Design review of an antibody Fv against proteasome assembly chaperone 3

The starting design is an antibody Fv set against proteasome assembly chaperone 3 from Metschnikowiaceae, possibly a single domain of that protein.

Target: MKTSEISVGNNDYDLAVHVTTPVSAKTPVLVYLTQRGQGKIGSYVYTIGRGTETYSSILQQGEDAGVDDLATNLGRVILKRFGCPSYVCMSGCFMPYEYGELSRQVVAACNEAVA

Starting design: VH: EVQLQQSGAELVKPGASVKLSCTASGFSITDAAIHWVKQRPEQGLEWIGRINPKNGKTKYDPKFQGKATITADTSSNSAYLQLSSLTSEDTAVYYCSRRGDNPNAEYWGQGTLVTVSA VL: DIQMTQSPSSLSASLGGKVTITCKASQDVYDLLAWYQHKPGKGPRLLIHYADDLAPGIPSRFSGSGSGRDYSFSISNLEPEDIATYYCLQKFFLWTFGGGTKLEIK

Predicted structure:
Amino acid sequence: MKTSEISVGNNDYDLAVHVTTPVSAKTPVLVYLTQRGQGKIGSYVYTIGRGTETYSSILQQGEDAGVDDLATNLGRVILKRFGCPSYVCMSGCFMPYEYGELSRQVVAACNEAVA
Amino acid sequence: EVQLQQSGAELVKPGASVKLSCTASGFSITDAAIHWVKQRPEQGLEWIGRINPKNGKTKYDPKFQGKATITADTSSNSAYLQLSSLTSEDTAVYYCSRRGDNPNAEYWGQGTLVTVSA
Amino acid sequence: DIQMTQSPSSLSASLGGKVTITCKASQDVYDLLAWYQHKPGKGPRLLIHYADDLAPGIPSRFSGSGSGRDYSFSISNLEPEDIATYYCLQKFFLWTFGGGTKLEIK
Repeated sequence: MKTSEISVGNNDYDLAVHVTTPVSAKTPVLVYLTQRGQGKIGSYVYTIGRGTETYSSILQQGEDAGVDDLATNLGRVILKRFGCPSYVCMSGCFMPYEYGELSRQVVAACNEAVA
Repeated sequence: EVQLQQSGAELVKPGASVKLSCTASGFSITDAAIHWVKQRPEQGLEWIGRINPKNGKTKYDPKFQGKATITADTSSNSAYLQLSSLTSEDTAVYYCSRRGDNPNAEYWGQGTLVTVSA
Repeated sequence: DIQMTQSPSSLSASLGGKVTITCKASQDVYDLLAWYQHKPGKGPRLLIHYADDLAPGIPSRFSGSGSGRDYSFSISNLEPEDIATYYCLQKFFLWTFGGGTKLEIK
């Protein structure tokens, strides 16, 4: 599990990523993205692909339902880029100006873990 | 069978309040957020807000702050939309909606017509 | 406060034809963009979500594309039951519907 700290705007986040190497369609990527100072129940989403079809399952609904959609989107990004299923946990507040940078940081962390 | 059943049409006077219901069958209301959407004739669709029924937390479009109050009651498996200080602009069909257990699917209630008339 | 600009507001087309509707967001919505069909007396019907993903049971003559701020939706091989109003919806930050497109078949 590779961990890092991210600052975006006035908020701090913890990112933890696990990639099983070698990368395969059978081994999921694990992503945990947590806003510091927030004791919120996280959104936890599983995403998998079969051919051209994508399926996501919300394993745990977050305190803010909008975050469930962000976690699903991030799982879809991981599937498209790495061909892997994923478990994505996100907790905290994710404003529009923060999500773009946070999603880039998640992809970068996955790339580093694969390398 | 998964359904969202909405309460019947309402005819109400300006200045009054109304409370609409959205009752889930075939699933627990707590399994996903419940959204409310307004549809005025010729005006299109507007999102009002959502509630997480597990914890009662809500989000609203700023346009509906102070107008709309969304609540949920897990014992009745229902969500509610209360509209206050009604005006003619509140005359609309109101829909509730929920994501399915498969997040690629959605469920919508049949709609509730609210008519505000003197 | 994300705004959605949907074009055109109305559209007239022939049976068997193709139409395209666009939505432009005021900021990136990261493909969290859905398309709905709405007919009088019925609730909205989800056609496409995540910009390009068909909802269950939706025919492949419906399609979506786009990214960032710019999204498109198309119906090919138009059928009489496609007479409806179509809306985009961004789900990235709060929800915002586009203004809608009324489709008529001539």

Every structure and binding outcome here comes from computation, not experiment. Numbering is sequential along each chain. Binder residues are marked HC (heavy chain) or LC (light chain), and unmarked residues are the target's.

HC CDR-H2 meets the acidic loop from Gln61 to Asp64, while CDR-H3 lies along the strand from Thr54 to Ile58. The LC covers the helix running from Asp69 to Arg76 and a hydrophobic patch around Met95, Pro96 and Tyr99.

Mutant 1. The edit is LC Phe93Arg, at a CDR-L3 residue that rests on Met95 and Pro96. Predicted binding deteriorates sharply, and the mutant finds no reliable pose. The hydrophobic patch probably cannot repay the cost of burying a charge.

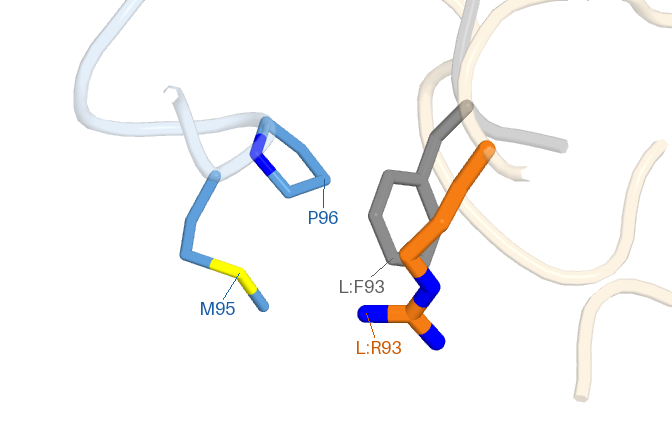
LC Phe93Arg beside Met95 and Pro96, with the old side chain gray, the new one orange and target residues blue. These views use one predicted model apiece and draw its polar contacts as dashes; the text counts only contacts that most of the models share.

Mutant 2. LC Tyr30Thr, Leu32Asn and Phe93Tyr change residues that cover, respectively, Tyr99 and Gly100, Asp69 and Asn73, and Met95 and Pro96. Contact with the target should weaken greatly. No pose is dependable. Smaller or more polar side chains may strip away too much hydrophobic packing, though no single edit can be blamed.

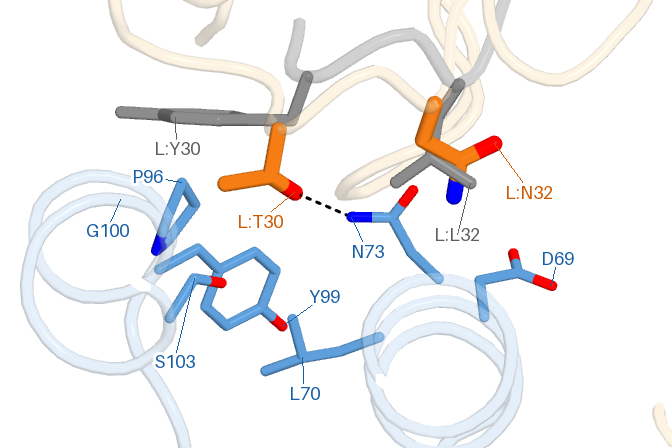
LC Tyr30Thr and Leu32Asn near Asp69, Asn73, Tyr99 and Gly100.

Mutant 3. HC Ala32Gly alters a CDR-H1 residue whose backbone hydrogen-bonds to Gln61. The binder is expected to gain affinity over the starting design, and the edit is kept. HC Gly32 only grazes Gln61, but HC Arg99 leaves Ile58 to form a salt bridge with Asp69. The benefit may therefore be indirect, coming from a small rearrangement of the loops.

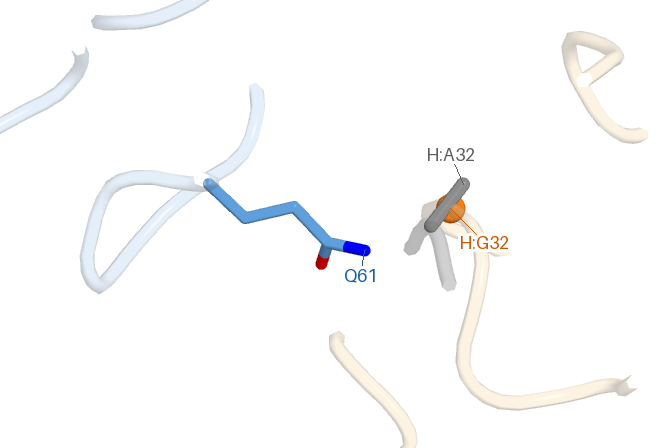
HC Ala32Gly beside Gln61.

Mutant 4. The edits are HC Thr30Arg, HC Asn104Gly and LC Tyr50Ile. The threonine's backbone bonds to Gln61, the asparagine bonds to the Thr54 backbone, and the tyrosine lies against Thr72 and Arg76. Relative to the best design so far, the modelled interaction is much weaker, with no trustworthy pose. Losing both a hydrogen-bonding side chain and a broad ring could explain it, but the effects cannot be separated.

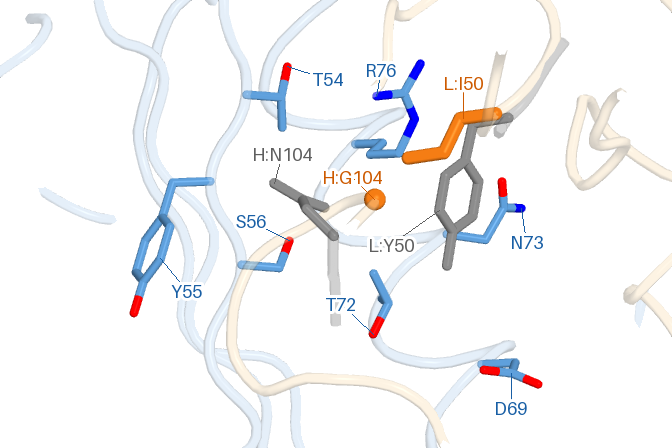
LC Tyr50Ile and HC Asn104Gly, laid onto the earlier pose near Thr54, Thr72 and Arg76.

Mutant 5. HC Asn55Leu, Lys59Met and Arg99His replace, in turn, a hydrogen bond to the Glu63 backbone, packing on Asp64 and the salt bridge with Asp69. Together they are predicted to make little difference to binding and are not kept. In a changed pose, HC Leu55 meets Ile58 and Gln61, HC Met59 meets Ala65 and Gly66, and HC His99 has no stable partner. New packing may offset the lost polar bonds.

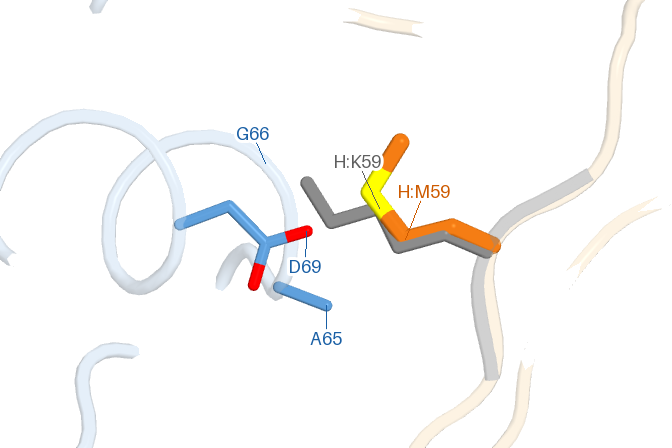
HC Lys59Met near Ala65, Gly66 and Asp69, with the old binder laid onto the new pose.

Mutant 6. HC Asn102Asp changes a CDR-H3 residue that sits against Tyr55. Computed binding deteriorates markedly. The aspartate just brushes Ser56, and LC Phe93 loses Met95. Since the shape hardly changes, the likely cause is the negative charge, on a site already rich in acids.

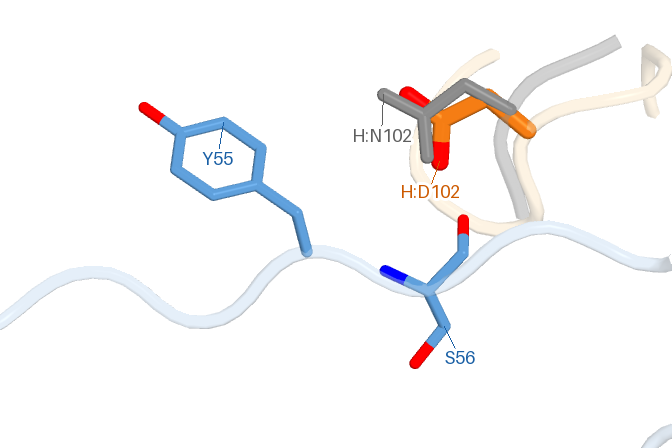
HC Asn102Asp beside Tyr55 and Ser56.

Mutant 7. HC Gly32Asn and LC Tyr50Glu alter the residue grazing Gln61 and the ring lying on Thr72 and Arg76. With both applied, contact with the target should weaken considerably. The pose changes, HC Asn32 holds no lasting contact, and LC Glu50 forms a salt bridge with Arg76. An exposed ion pair may be a poor trade for the ring's packing, although the HC edit could also contribute.

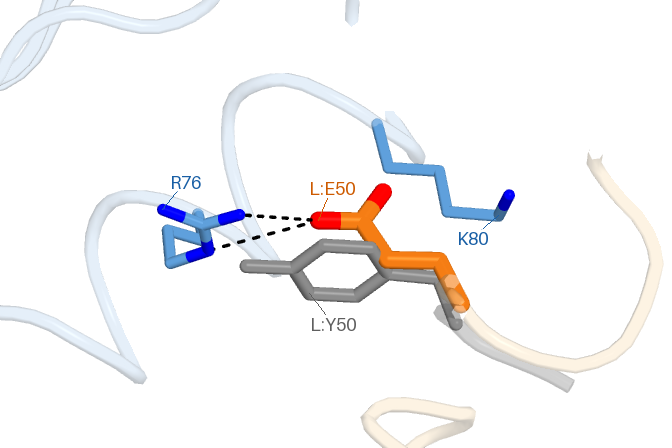
LC Tyr50Glu near Arg76 and Lys80, with the old binder laid onto the new pose.

Mutant 8. The edits are LC Leu32Met and Phe92Leu. The leucine now touches Asn73, and the phenylalanine spans Leu70, Pro96 and Tyr99. The binder is predicted to gain affinity over the best design so far, and both edits carry forward. LC Met32 reaches Asp69, Leu70 and Asn73, while LC Leu92 keeps only Pro96 and LC Phe93 loses Met95. The pair may work together, with flexible methionine taking over Leu70 from the bulky ring.

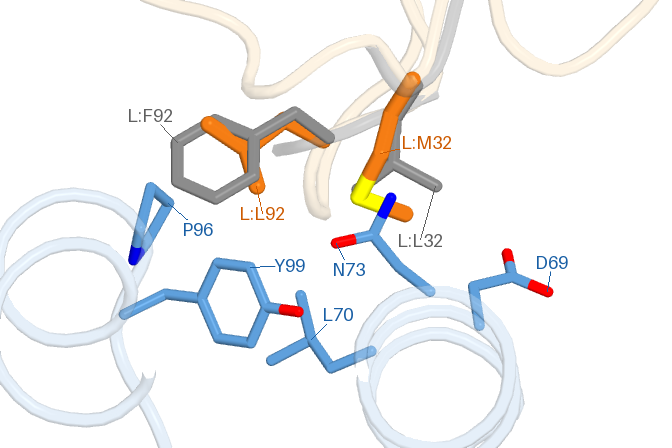
LC Leu32Met and Phe92Leu among Asp69, Leu70, Asn73, Pro96 and Tyr99.

Mutant 9. LC Tyr30Phe takes the hydroxyl from a residue that covers Tyr99 and Gly100 and has a backbone hydrogen bond with Asn73. The modelled interaction is neither stronger nor weaker, so tyrosine stays. Phenylalanine loses the hydrogen bond but keeps the packing, which suggests that the ring does the work.

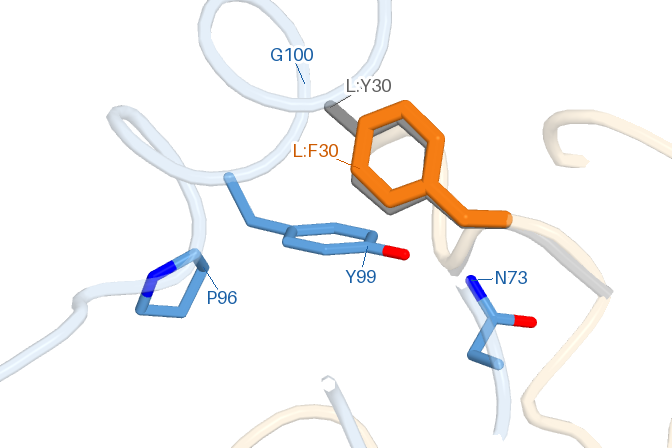
LC Tyr30Phe near Asn73, Pro96, Tyr99 and Gly100.

Mutant 10. HC Lys59Val, at the residue lying against Asp64, is combined with LC Tyr30Phe, at the ring over Tyr99 and Gly100. The pair is predicted to impair binding severely. HC Val59 makes no steady contact, and LC Phe30 shifts to Gly100, Ser103 and Arg104. Because the LC edit was neutral alone, the short, branched valine is the likelier cause.

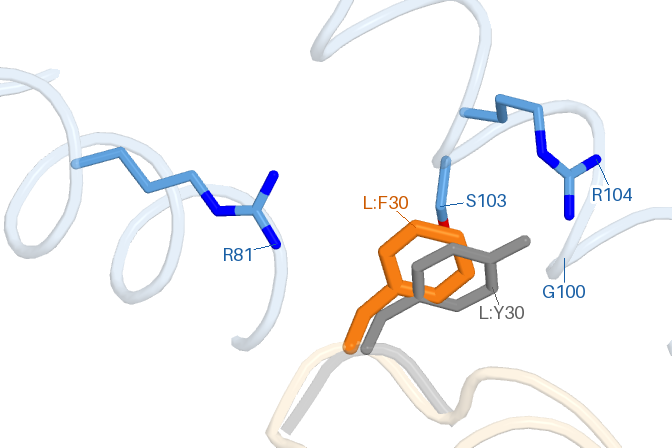
LC Tyr30Phe near Gly100, Ser103 and Arg104, with the old binder laid onto the new pose.

Mutant 11. HC Lys59Asn alone replaces the side chain that packs against Asp64. Predicted binding deteriorates steeply. Asparagine scarcely reaches Asp64, and LC Tyr30 slides from Tyr99 toward Ser103 and Arg104. LC Tyr50 also loses Thr72, and LC Leu92 loses Pro96. Given the valine and methionine mutants, a long side chain at HC 59 seems to steady the whole Fv.

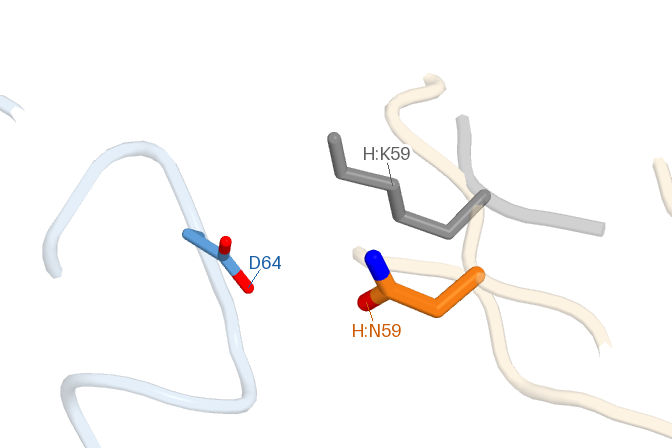
HC Lys59Asn beside Asp64.

Mutant 12. The edits are HC Asn55Gln, LC Tyr50Lys and LC Leu92Lys. The asparagine bonds to the Glu63 backbone, the tyrosine covers Thr72, Asn73 and Arg76, and the leucine touches Pro96. Contact with the target should weaken drastically. The Fv moves, with HC Gln55 bonding to Ser7 and Gln105, LC Lys50 meeting Gly37, and LC Lys92 bonding to Asn11 and Cys93. Lysines beside positive Arg76 and nonpolar Pro96 plausibly disfavor the original site.

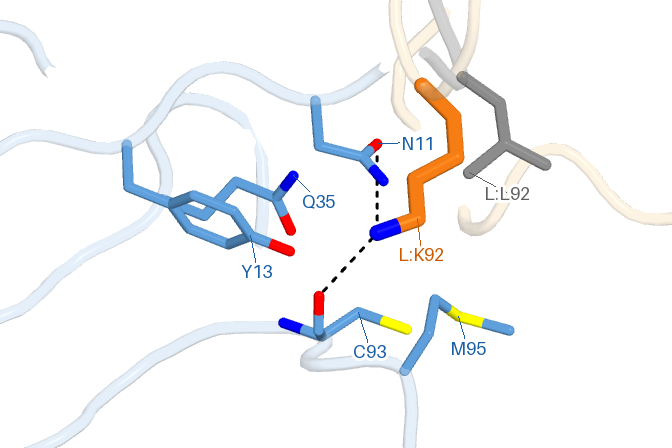
LC Leu92Lys near Asn11, Cys93 and Met95, with the old binder laid onto the new pose.

Mutant 13. HC Gly32Ile and Lys54Thr change two residues that only skim Gln61. The binder is expected to match the best design so far in affinity, and neither edit is kept. Both new side chains remain marginal, while HC Arg99 adds packing on Ile58 and a hydrogen bond to Thr72. HC 32 apparently need not be small.

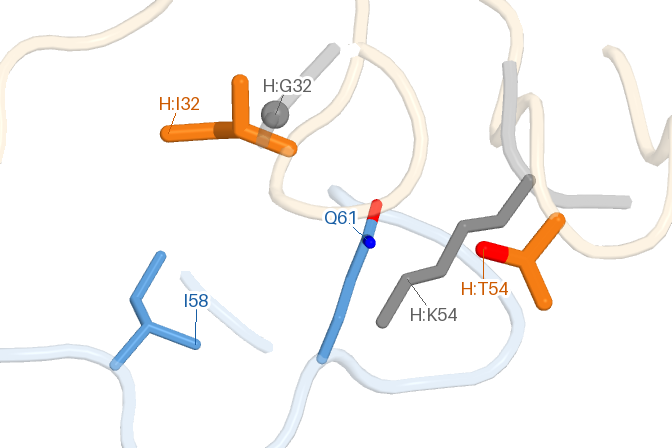
HC Gly32Ile and Lys54Thr near Ile58 and Gln61.

Mutant 14. LC Asp31Thr changes a CDR-L1 residue in faint contact with Lys80. The computed interaction is about as strong as before, so aspartate stays. Threonine makes an equally faint contact with Asn73, suggesting that this rim position contributes little.

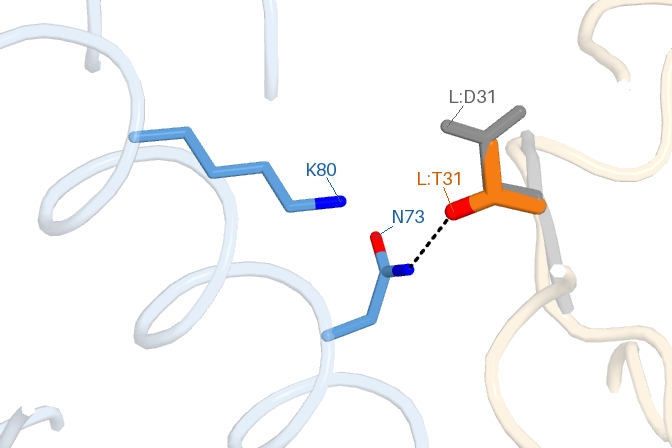
LC Asp31Thr near Asn73 and Lys80.

Mutant 15. The edits are HC Lys54Ala, HC Pro103Thr and LC Phe93Leu. The lysine skims Gln61, the proline rests on Ser56 and Ser57, and the phenylalanine touches Gly66 and Pro96. Together they are predicted to improve binding, and all are kept. HC Ala54 has no settled contact. HC Thr103 packs on Ser56 and makes a backbone-to-backbone hydrogen bond with it, perhaps using the amide hydrogen that proline lacks. LC Leu93 fits among Gly66, Leu70, Met95 and Pro96. Either the new bond or the fuller packing could account for the gain.

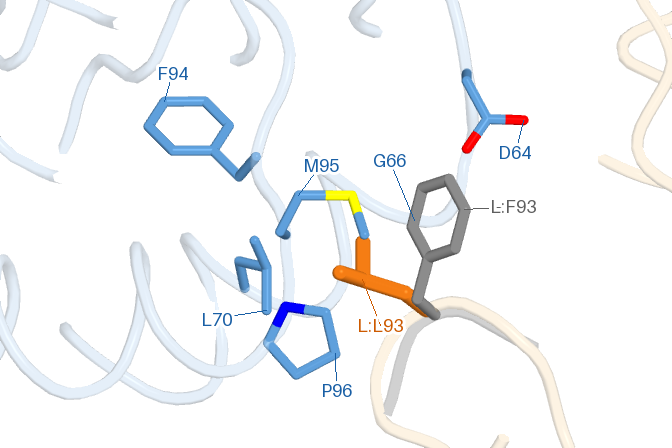
LC Phe93Leu among Gly66, Leu70, Met95 and Pro96.

Mutant 15 is the best design overall, with a confidently modelled interface and predicted binding far better than at the start. It carries HC Ala32Gly, Lys54Ala and Pro103Thr, and LC Leu32Met, Phe92Leu and Phe93Leu.

Final design: VH: EVQLQQSGAELVKPGASVKLSCTASGFSITDGAIHWVKQRPEQGLEWIGRINPANGKTKYDPKFQGKATITADTSSNSAYLQLSSLTSEDTAVYYCSRRGDNTNAEYWGQGTLVTVSA VL: DIQMTQSPSSLSASLGGKVTITCKASQDVYDMLAWYQHKPGKGPRLLIHYADDLAPGIPSRFSGSGSGRDYSFSISNLEPEDIATYYCLQKLLLWTFGGGTKLEIK

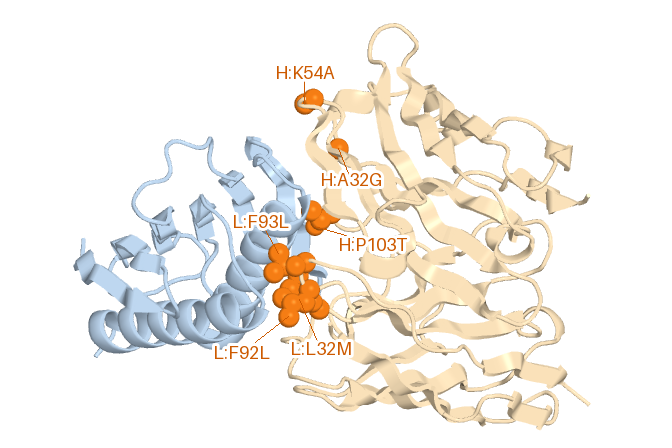
The final complex, with the target pale blue, the binder pale orange and side chains that differ from the start as orange spheres.

Against this target, the predictions favor flexible hydrophobic side chains at LC 32, 92 and 93 over Leu70, Met95 and Pro96. They favor an aromatic ring at LC 30 over Tyr99 and tyrosine at LC 50 along the helix, with LC Asp52 and Asp53 pairing with Lys80 and Arg76. Across the interface, HC Arg50, Lys57 and Arg99 pair with Asp64, Glu63 and Asp69, and HC 59 appears to need a long side chain. HC Asn52 and Asn55 bond to the acidic loop's backbone, while HC Thr103 and Asn104 bond to the strand's. HC 32, HC 54 and LC 31 look more permissive.

The predictions argue against arginine at LC 93, aspartate at HC 102 and short side chains at HC 59. On the less certain evidence of combined edits, they also argue against replacing LC Tyr50 or making LC 32 or 92 polar.